The target was a bacterial phosphoserine phosphatase, or possibly one domain of it: MSRLDAVIFDLDGTLVRYHGVEFESSWGALAVAAGVSERSQELFREYFARKDAYAEWVAKEAKLLEGVCVAHICKRIFPPPYAQGVMRAVQQLKGLYTLGILSSGVDLVADRVASDLGLDFAWANRLLVSKGCFTGVSKTVVGLWSKGQVLETLAQEHGLALDRICFVGDNVNDLPALERVGLAIAANPKDDRLREVADHVIDDFALLPGLIRQYEAASLAA

The starting design was a 66-residue minibinder: MKVDISKVKQISEEEYIELMKKDAKFVNLKIVRLADNLTIKFYRLDGELYSTVDDGDNYYYYKIEE

Co-folded model of the target and the binder:
């Protein structure tokens, strides 16, 4: 009689935390590692407020990386800076729930994190690689401001019901997803609005399995 | 995920890139880590099943007939 079937995580600022990195995202991490941070910041300033232009923004970020050796990037950005308690928490949830990532960040990082943690899937934006280098070609999968709608699509594609999903996020672009799920968790939130929307706030993922257990037990009491 | 090996056909990297350039619906399905440096990713492009194998040195691309 489980109340949940899945736990879906945001990536940047949630599973991984970029302390001391100019950008707080996998886009920023790649840009710094590739030596194009200034150009990437200019794109951020141009596109952040343009909610209808994320695919254009992704394409331009990808173009900055054209010809960059993927191995060169990986040496600089991996292992990812996991948030406190992530590895332990995920190990306790494996086998009990479907586990996935929903991120407006970059597939290189999302896929590495999913592999490291043994998650079932990762939805992120795709930067195509050929002969070990970024091609400058991209495919947008997850818009920055469309996570609510993308979560609905993700749920449909994976046979999940929104009210049976636990979503974990950290920032305002996660609000649409947090508002749609059965259990909403704010991890190290960047904005007070997440504290208002979320069912719980954590700063250590070690707390997450216990919060899920409490949620499951509350159903039994009803 | 269970895959009938007889229905797996390798495609070239060029074919993969041309498929990804299309305005096609991409759906991540599963990531399987078989070793520290061996990962298989399963996904759909417009409903057709594909996989990518990363062996730490190279990428290999496959279309999987269902």
């Amino acid at each position: 009689m489980s109340r949940l079937d899945a736990v879906i995580f945001d990536l940047d600022g949630t599973l991984v935390r970029y302390h001391g990195v100019e950008f707080e995202s996998s886009w920023g991490a790649l840009a710094v590692a590739a030596g194009v941070s200034e150009r990437s910041q200019e794109l951020f300033r141009e596109y952040f407020a343009r909610k209808d232009a994320y695919a254009e923004w992704v394409a331009k970020e990808a173009k900055l990386l054209e010809g960059v050796c993927v191995a060169h990037i990986c040496k600089r950005i991996f292992p990812p800076p996991y948030a406190q308690g992530v590895m332990r928490a995920v190990q306790q949830l494996k086998g009990l729930y479907t586990l996935g990532i929903l991120s407006s960040g970059v597939d290189l990082v999302a896929d590495r994190v999913a592999s490291d943690l043994g998650l079932d899937f990762a939805w992120a934006n795709r930067l195509l690689v050929s002969k070990g280098c970024f091609t400058g070609v991209s495919k947008t999968v997850v818009g920055l401001w469309s996570k609510g709608q993308v979560l609905e699509t993700l749920a449909q594609e994976h046979g999940l019901a929104l009210d049976r999903i636990c979503f974990v996020g950290d920032n305002v672009n996660d609000l649409p997803a947090l508002e749609r799920v059965g259990l909403a968790i704010a991890a190290n939130p960047k904005d007070d609005r997440l504290r208002e929307v979320a069912d719980h706030v954590i700063d250590d993922f070690a707390l997450l399995p216990g919060l899920i257990r409490q949620y499951e037990a509350a159903s039994l009491a009803a | 995920m269970k895959v009938d090996i007889s229905k797996v056909k390798q495609i070239s990297e060029e074919e993969y890139i041309e498929l990804m350039k299309k305005d096609a619906k991409f759906v991540n399905l599963k990531i399987v880590r078989l070793a520290d440096n061996l990962t298989i990713k399963f996904y759909r492009l417009d409903g057709e099943l594909y996989s990518t194998v990363d062996d730490g040195d190279n990428y290999y691309y496959y279309k999987i007939e269902e």

The site centred on the target's strand at F121 to W123 and the loop residues from R126 to V141, flanked by helices bearing D111, S115, E157 and H158. The binder's first helix lay against the loop region, and its second strand ran beside the target's strand. All structures and binding effects described here were computed, and none were measured. Each mutant was made from, and compared with, the current lead, meaning the best design up to that point.

## Mutant 1: E13Y

The binder's E13, in the first helix, rested against the target's S130 and hydrogen-bonded to it and to the K131 backbone. Carrying E13Y, the binder was predicted to attach much less firmly. No reliable bound structure emerged, but a bulky tyrosine probably could not replace the hydrogen bonds of the carboxylate.

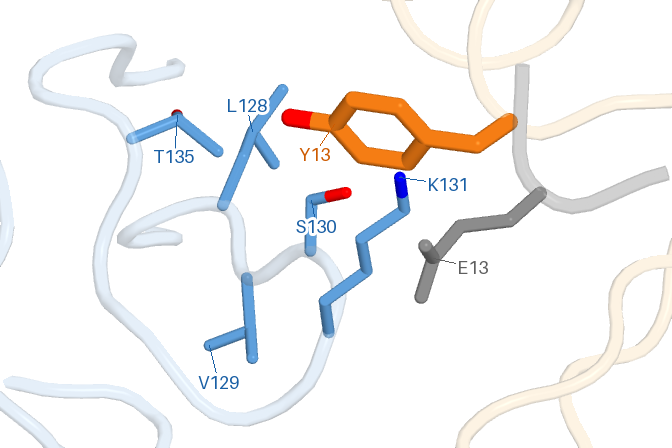
E13Y near the target's S130 and K131, with the old side chain in gray, the new one in orange and target residues in blue. Each close-up shows one of several predicted models, with close polar atoms joined by dashes; the text follows the consensus of the predictions, so the two can differ.

## Mutant 2: K21F

Further along that helix, K21 lay against the target's V137. When it came to K21F, predicted binding got worse. The mutant could not be placed on the target with confidence. Although valine is a natural hydrophobic partner, a rigid ring may have fitted this spot less well than an aliphatic chain.

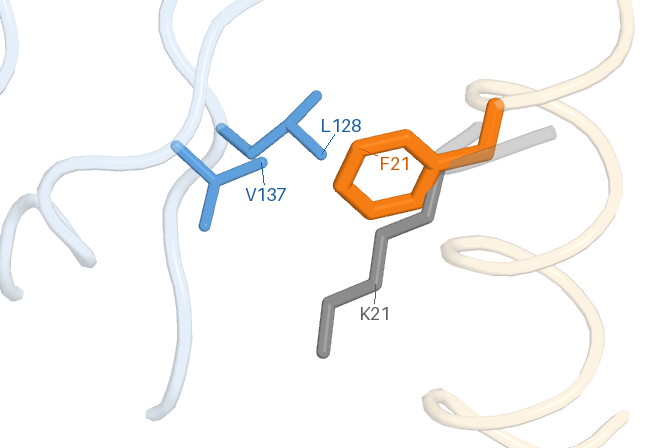
K21F beside the target's L128 and V137.

## Mutant 3: E13I and R33F

The binder's E13 bonded to the target's S130 and K131. Its R33, on the second strand, touched the target's S115, hydrogen-bonded to that residue's backbone and formed a salt bridge with D116. With E13I and R33F, modelled binding came out far weaker than for the current lead. The bound arrangement was uncertain. Both swaps removed hydrogen-bonding groups, a plausible cause, but their effects could not be separated.

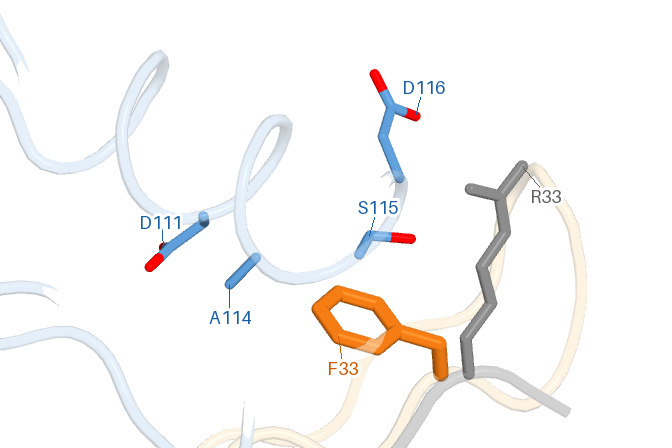
R33F with the target's D111, A114, S115 and D116.

## Mutant 4: M20A and F26K

The binder's M20 and F26, from the first helix and second strand, both pressed against the target's R126 and K139. M20 also touched the target's L128 and bonded to K139 through its backbone. Once the binder carried M20A and F26K, its expected affinity fell sharply. No dependable complex was obtained. Lost hydrophobic bulk, a new positive charge beside two basic target residues, or both may have been responsible.

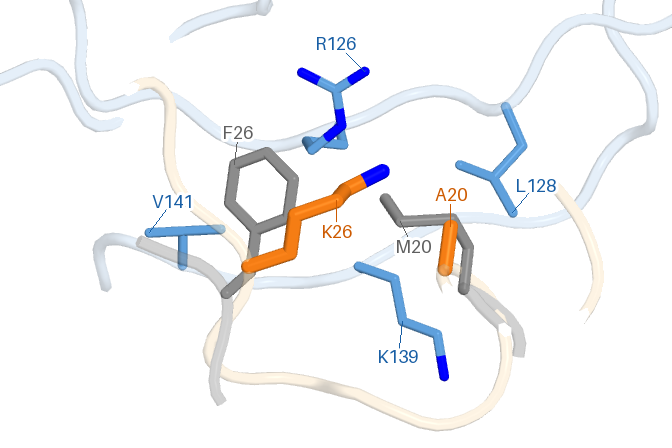
M20A and F26K among the target's R126, L128, K139 and V141.

## Mutant 5: A24G and V27H

The backbone of A24, in a binder loop, hydrogen-bonded to the target's K139, while V27 on the second strand sat against the target's W123 and E157. Carrying A24G and V27H, the binder was predicted to hold on less firmly. Its position on the target was unresolved. Glycine may have loosened the loop, or histidine may have fitted poorly in the space valine had filled.

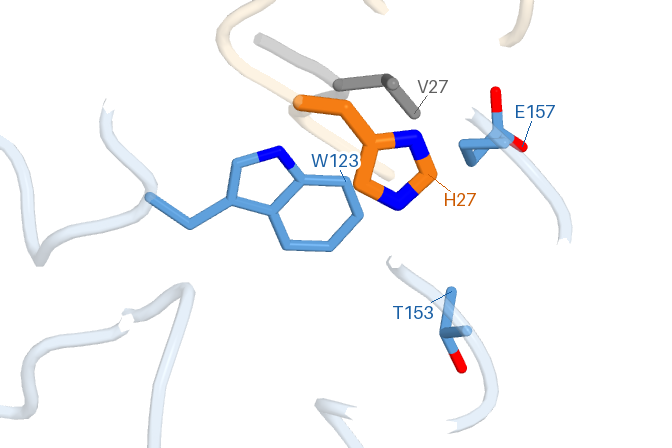
V27H with the target's W123, T153 and E157.

## Mutant 6: R33K

The binder's R33 reached the target's S115 and D116 through packing, a hydrogen bond and a salt bridge. With the swap to R33K, computed binding got better, and this mutant became the current lead. Lysine kept the packing against S115 but neither polar interaction, so the contacts did not explain the gain. They did suggest that the salt bridge was dispensable.

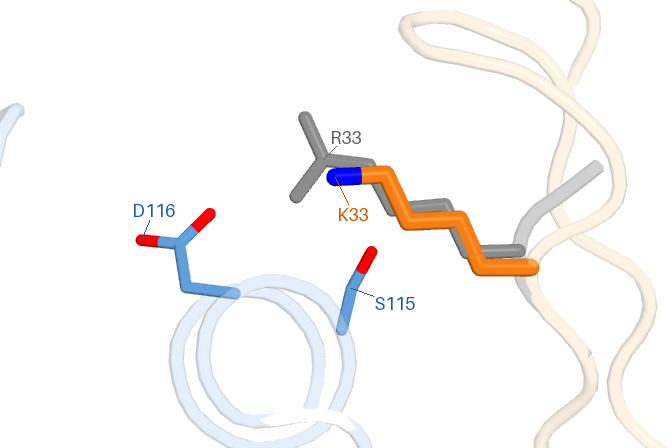
R33K beside the target's S115 and D116.

## Mutant 7: Y59R

In the current lead, Y59 on the fifth strand leaned on the target's V129. With Y59R, predicted binding came out far stronger, and the swap was carried forward alongside R33K. Arginine only grazed V129, so no new contact accounted for so large a change. Longer-range electrostatics or an effect on the binder's own fold remained possible.

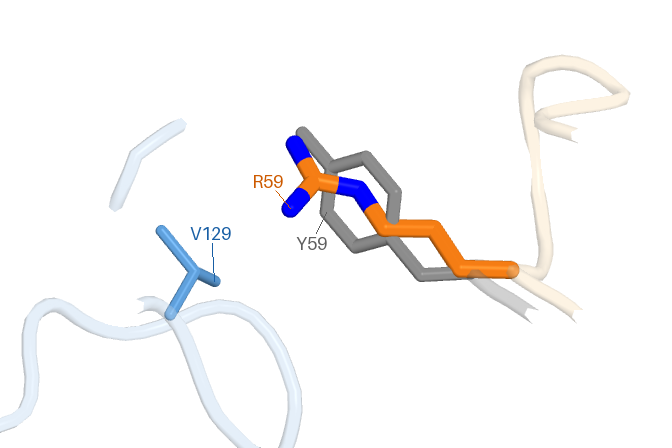
Y59R near the target's V129.

## Mutant 8: F26Y and V27D

On the second strand, F26 lay against the target's R126, K139 and V141, and its neighbour V27 against the target's W123 and E157. When the binder carried F26Y and V27D, its modelled affinity dropped steeply. No trustworthy placement was found. Aspartate would have removed a nonpolar contact with W123 and brought a negative charge near E157, a plausible cause that this pair alone could not establish.

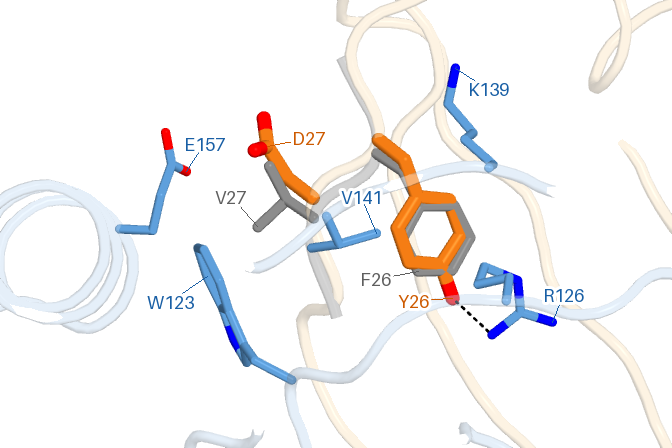
F26Y and V27D with the target's W123, R126, K139, V141 and E157.

## Mutant 9: D57F

The binder's D57 sat in a loop with no consistent target contact. Carrying D57F, the binder was expected to attach about as firmly as before, and the current lead stayed. Phenylalanine found no lasting partner either, probably because the position lay outside the interface.

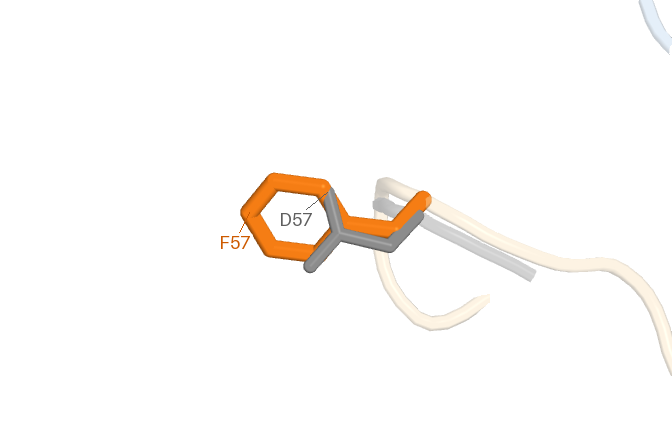
D57F, with no target residue close enough to be drawn.

## Mutant 10: L29Y

L29, on the binder's second strand, only brushed the target's D120, F121 and H158. For L29Y, predicted binding got much worse. Tyrosine made the same faint contacts, but the binder's I31 lost its packing against the target's D111. The larger ring may have disturbed how the strand was seated, affecting residues beyond its own reach.

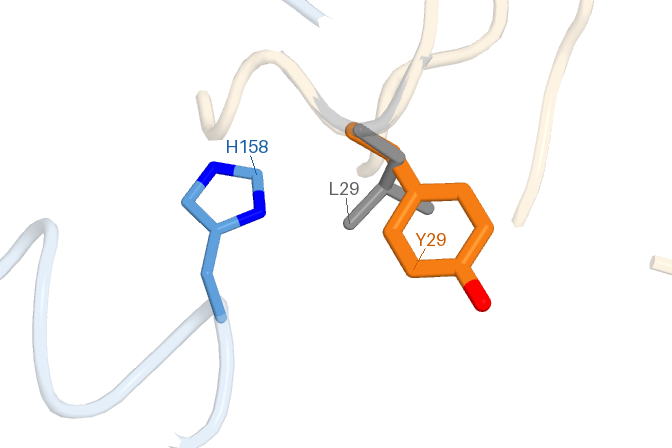
L29Y near the target's H158.

## Mutant 11: Y61F

Y61, on the binder's fifth strand, made only glancing contact with the target's V129. With Y61F, computed binding came out about equal to that of the current lead, and the swap was not kept. Phenylalanine had no regular contact, while the binder's R59 gained a hydrogen bond to the V129 backbone. These changes apparently mattered little or cancelled out.

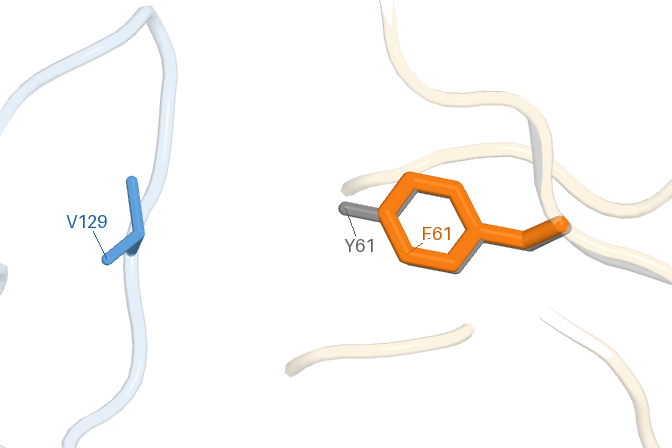
Y61F near the target's V129.

## Mutant 12: L29K

The binder's L29 was only marginally in touch with the target's D120, F121 and H158. Once the binder carried L29K, its predicted affinity fell a long way. The complex could not be modelled with confidence. Taken with L29Y, this suggested that leucine's shape and nonpolar character supported the second strand in a way that neither a ring nor a charge could.

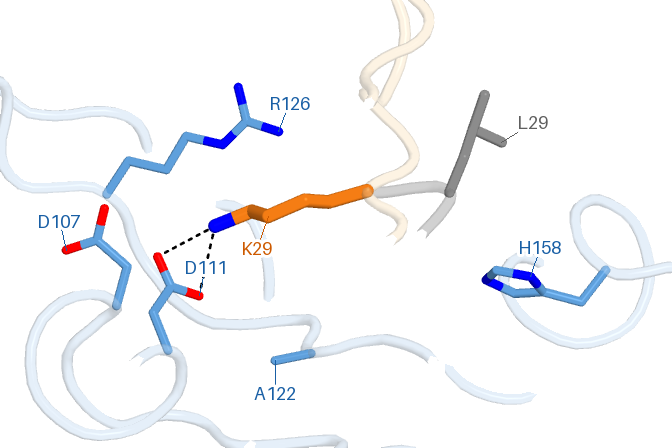
L29K with the target's D107, D111, A122, R126 and H158.

## Mutant 13: M20Y

M20, in the first helix, nestled against the target's R126, L128 and K139 and made a backbone hydrogen bond to K139. Carrying M20Y, the binder was predicted to attach far less firmly. Tyrosine kept those contacts, reached the target's V137 and hydrogen-bonded to the R126 backbone. Elsewhere, the binder's I31 gained packing against the target's A122 and its K33 bonded to the target's S115 backbone, but its K25 lost a salt bridge to the target's E157. The added contacts did not explain the result, though the ring may have forced a less favorable overall fit.

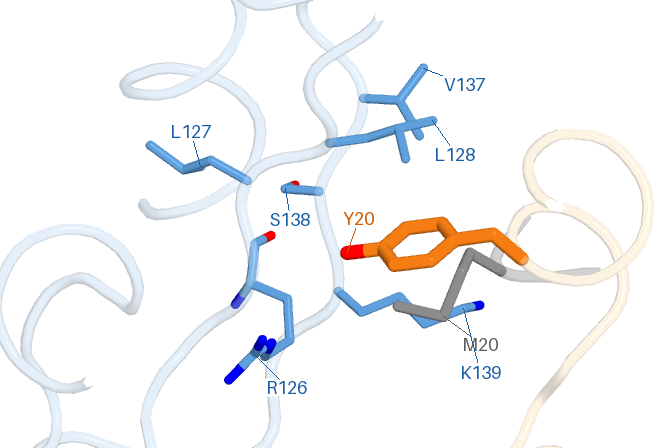
M20Y among the target's R126, L128, V137 and K139.

## Mutant 14: D23S and F26Y

The binder's loop residue D23 had no regular partner, while its F26 touched the target's R126, K139 and V141. When it came to D23S and F26Y, modelled binding got better, and both swaps joined the current lead.

S23 hydrogen-bonded to K139 through both backbone and side chain, replacing backbone bonds from the binder's K22 and A24. Y26 no longer packed against K139, but stayed against R126 and V141 and added a hydrogen bond to R126, as the binder's N28 lost its own. The binder's I31 also gained contact with the target's A122. Either new hydroxyl could have helped, since neither swap was tested alone. The result also made V27D the likelier source of the loss in mutant 8.

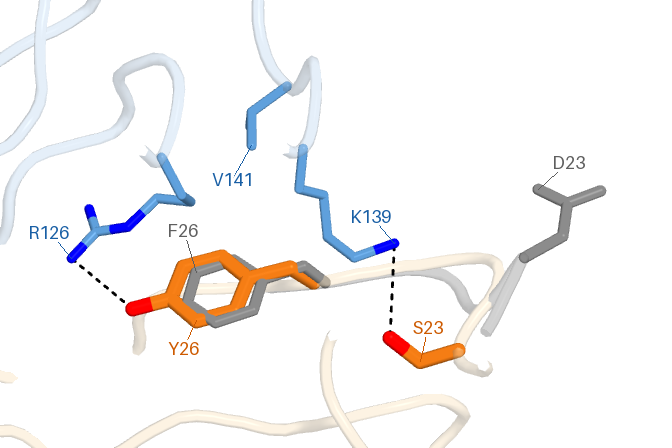
D23S and F26Y with the target's R126, K139 and V141.

## Mutant 15: S23Q

The newly adopted S23 held the target's K139 through backbone and side-chain hydrogen bonds. With S23Q, predicted binding came out weaker than for the current lead. Glutamine lost those bonds and merely skimmed K139. Its polar group probably lay too far from the backbone to reproduce serine's geometry.

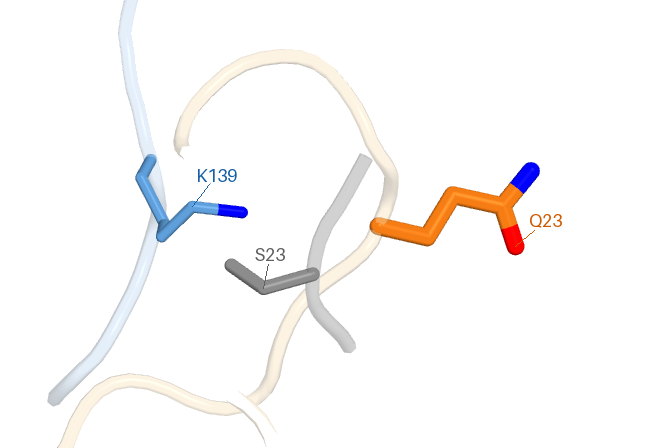
S23Q beside the target's K139.

## Mutant 16: K21I

K21, in the first helix, still rested on the target's V137. When the binder carried K21I, its expected affinity held roughly steady, and lysine was retained. Isoleucine preserved the V137 contact. Alongside K21F, this suggested that aliphatic packing mattered more here than charge, although the two swaps were made in different leads.

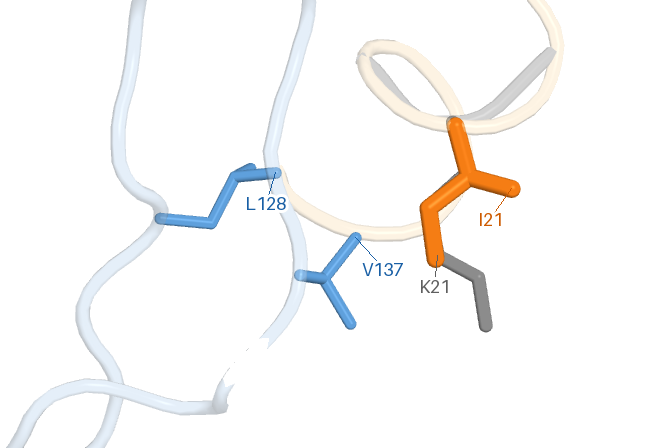
K21I beside the target's L128 and V137.

## Mutant 17: D57F

In the current lead, which now included S23 and Y26, the loop residue D57 still had no lasting target contact. Carrying D57F, the binder was predicted to attach with about equal firmness, so the swap was again left out. Phenylalanine remained unengaged, consistent with a position away from the binding surface.

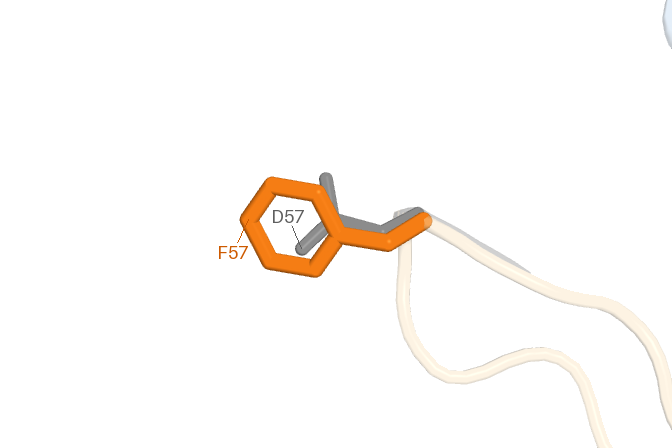
D57F, with no target residue near enough to appear.

## Mutant 18: A24E

The binder's loop residue A24 no longer made any consistent contact with the target. For A24E, computed binding stayed about where it was, and the current lead was unchanged. Glutamate only just reached the target's K139 and formed no salt bridge, so the opposite charges were probably too loosely associated to help.

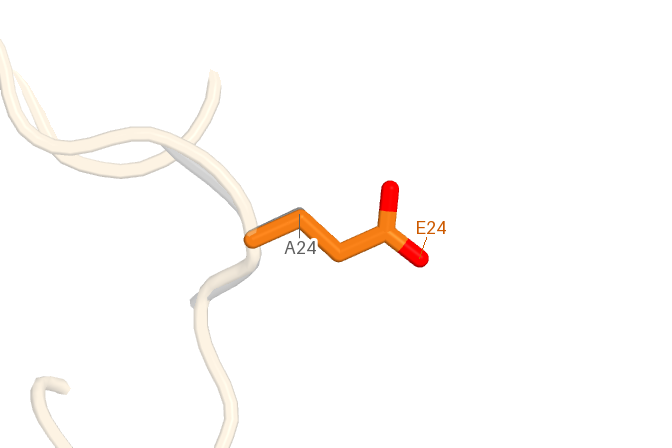
A24E, with no target residue close enough to be shown.

## The resulting design and what the target favored

The best design combined D23S, F26Y, R33K and Y59R. It had a confidently modelled interface and was predicted to bind far more strongly than the starting design.

Its sequence was: MKVDISKVKQISEEEYIELMKKSAKYVNLKIVKLADNLTIKFYRLDGELYSTVDDGDNRYYYKIEE

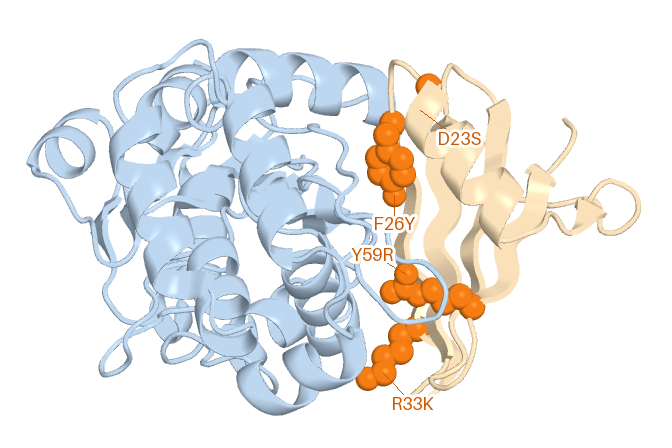
The whole final complex, with the target in pale blue, the binder in pale orange and the side chains that differ from the start as orange spheres.

The predictions favored a binder that engaged the target's loop region with a helix and its strand with a strand. On the helix, E13 supplied hydrogen bonds to the target's S130 and K131, while I17 and M20 provided nonpolar packing on the target's L128, with M20 also covering R126. Binder position 21 accepted either lysine or isoleucine against the target's V137. A small serine at 23 and a tyrosine at 26 were favored as a pair, bonding to the target's K139 and R126 respectively.

Along the binder's second strand, the favored design kept a compact nonpolar V27 against the target's W123, and leucine at 29 despite its scant contacts. N28 hydrogen-bonded to the target's A122, W123 and H158, and I31 paired backbone to backbone with the target's D120. The binder's K25, K30 and K41 formed salt bridges with the target's E157, D120 and D111, although these lysines, like I17, N28 and I31, were never varied. Lysine was preferred at 33 and arginine strongly preferred at 59, for reasons the contacts left open.

The predictions argued against tyrosine at binder positions 13, 20 and 29, lysine at 29, phenylalanine at 21 and glutamine at 23. They also disfavored the pairs that put hydrophobic residues at 13 and 33, combined A20 with K26, or replaced V27 with histidine or aspartate. The single swaps at 24, 57 and 61 made little difference. Overall, predicted binding favored side chains that fitted the existing helix and strand arrangement, and extra contacts alone were no assurance of a gain.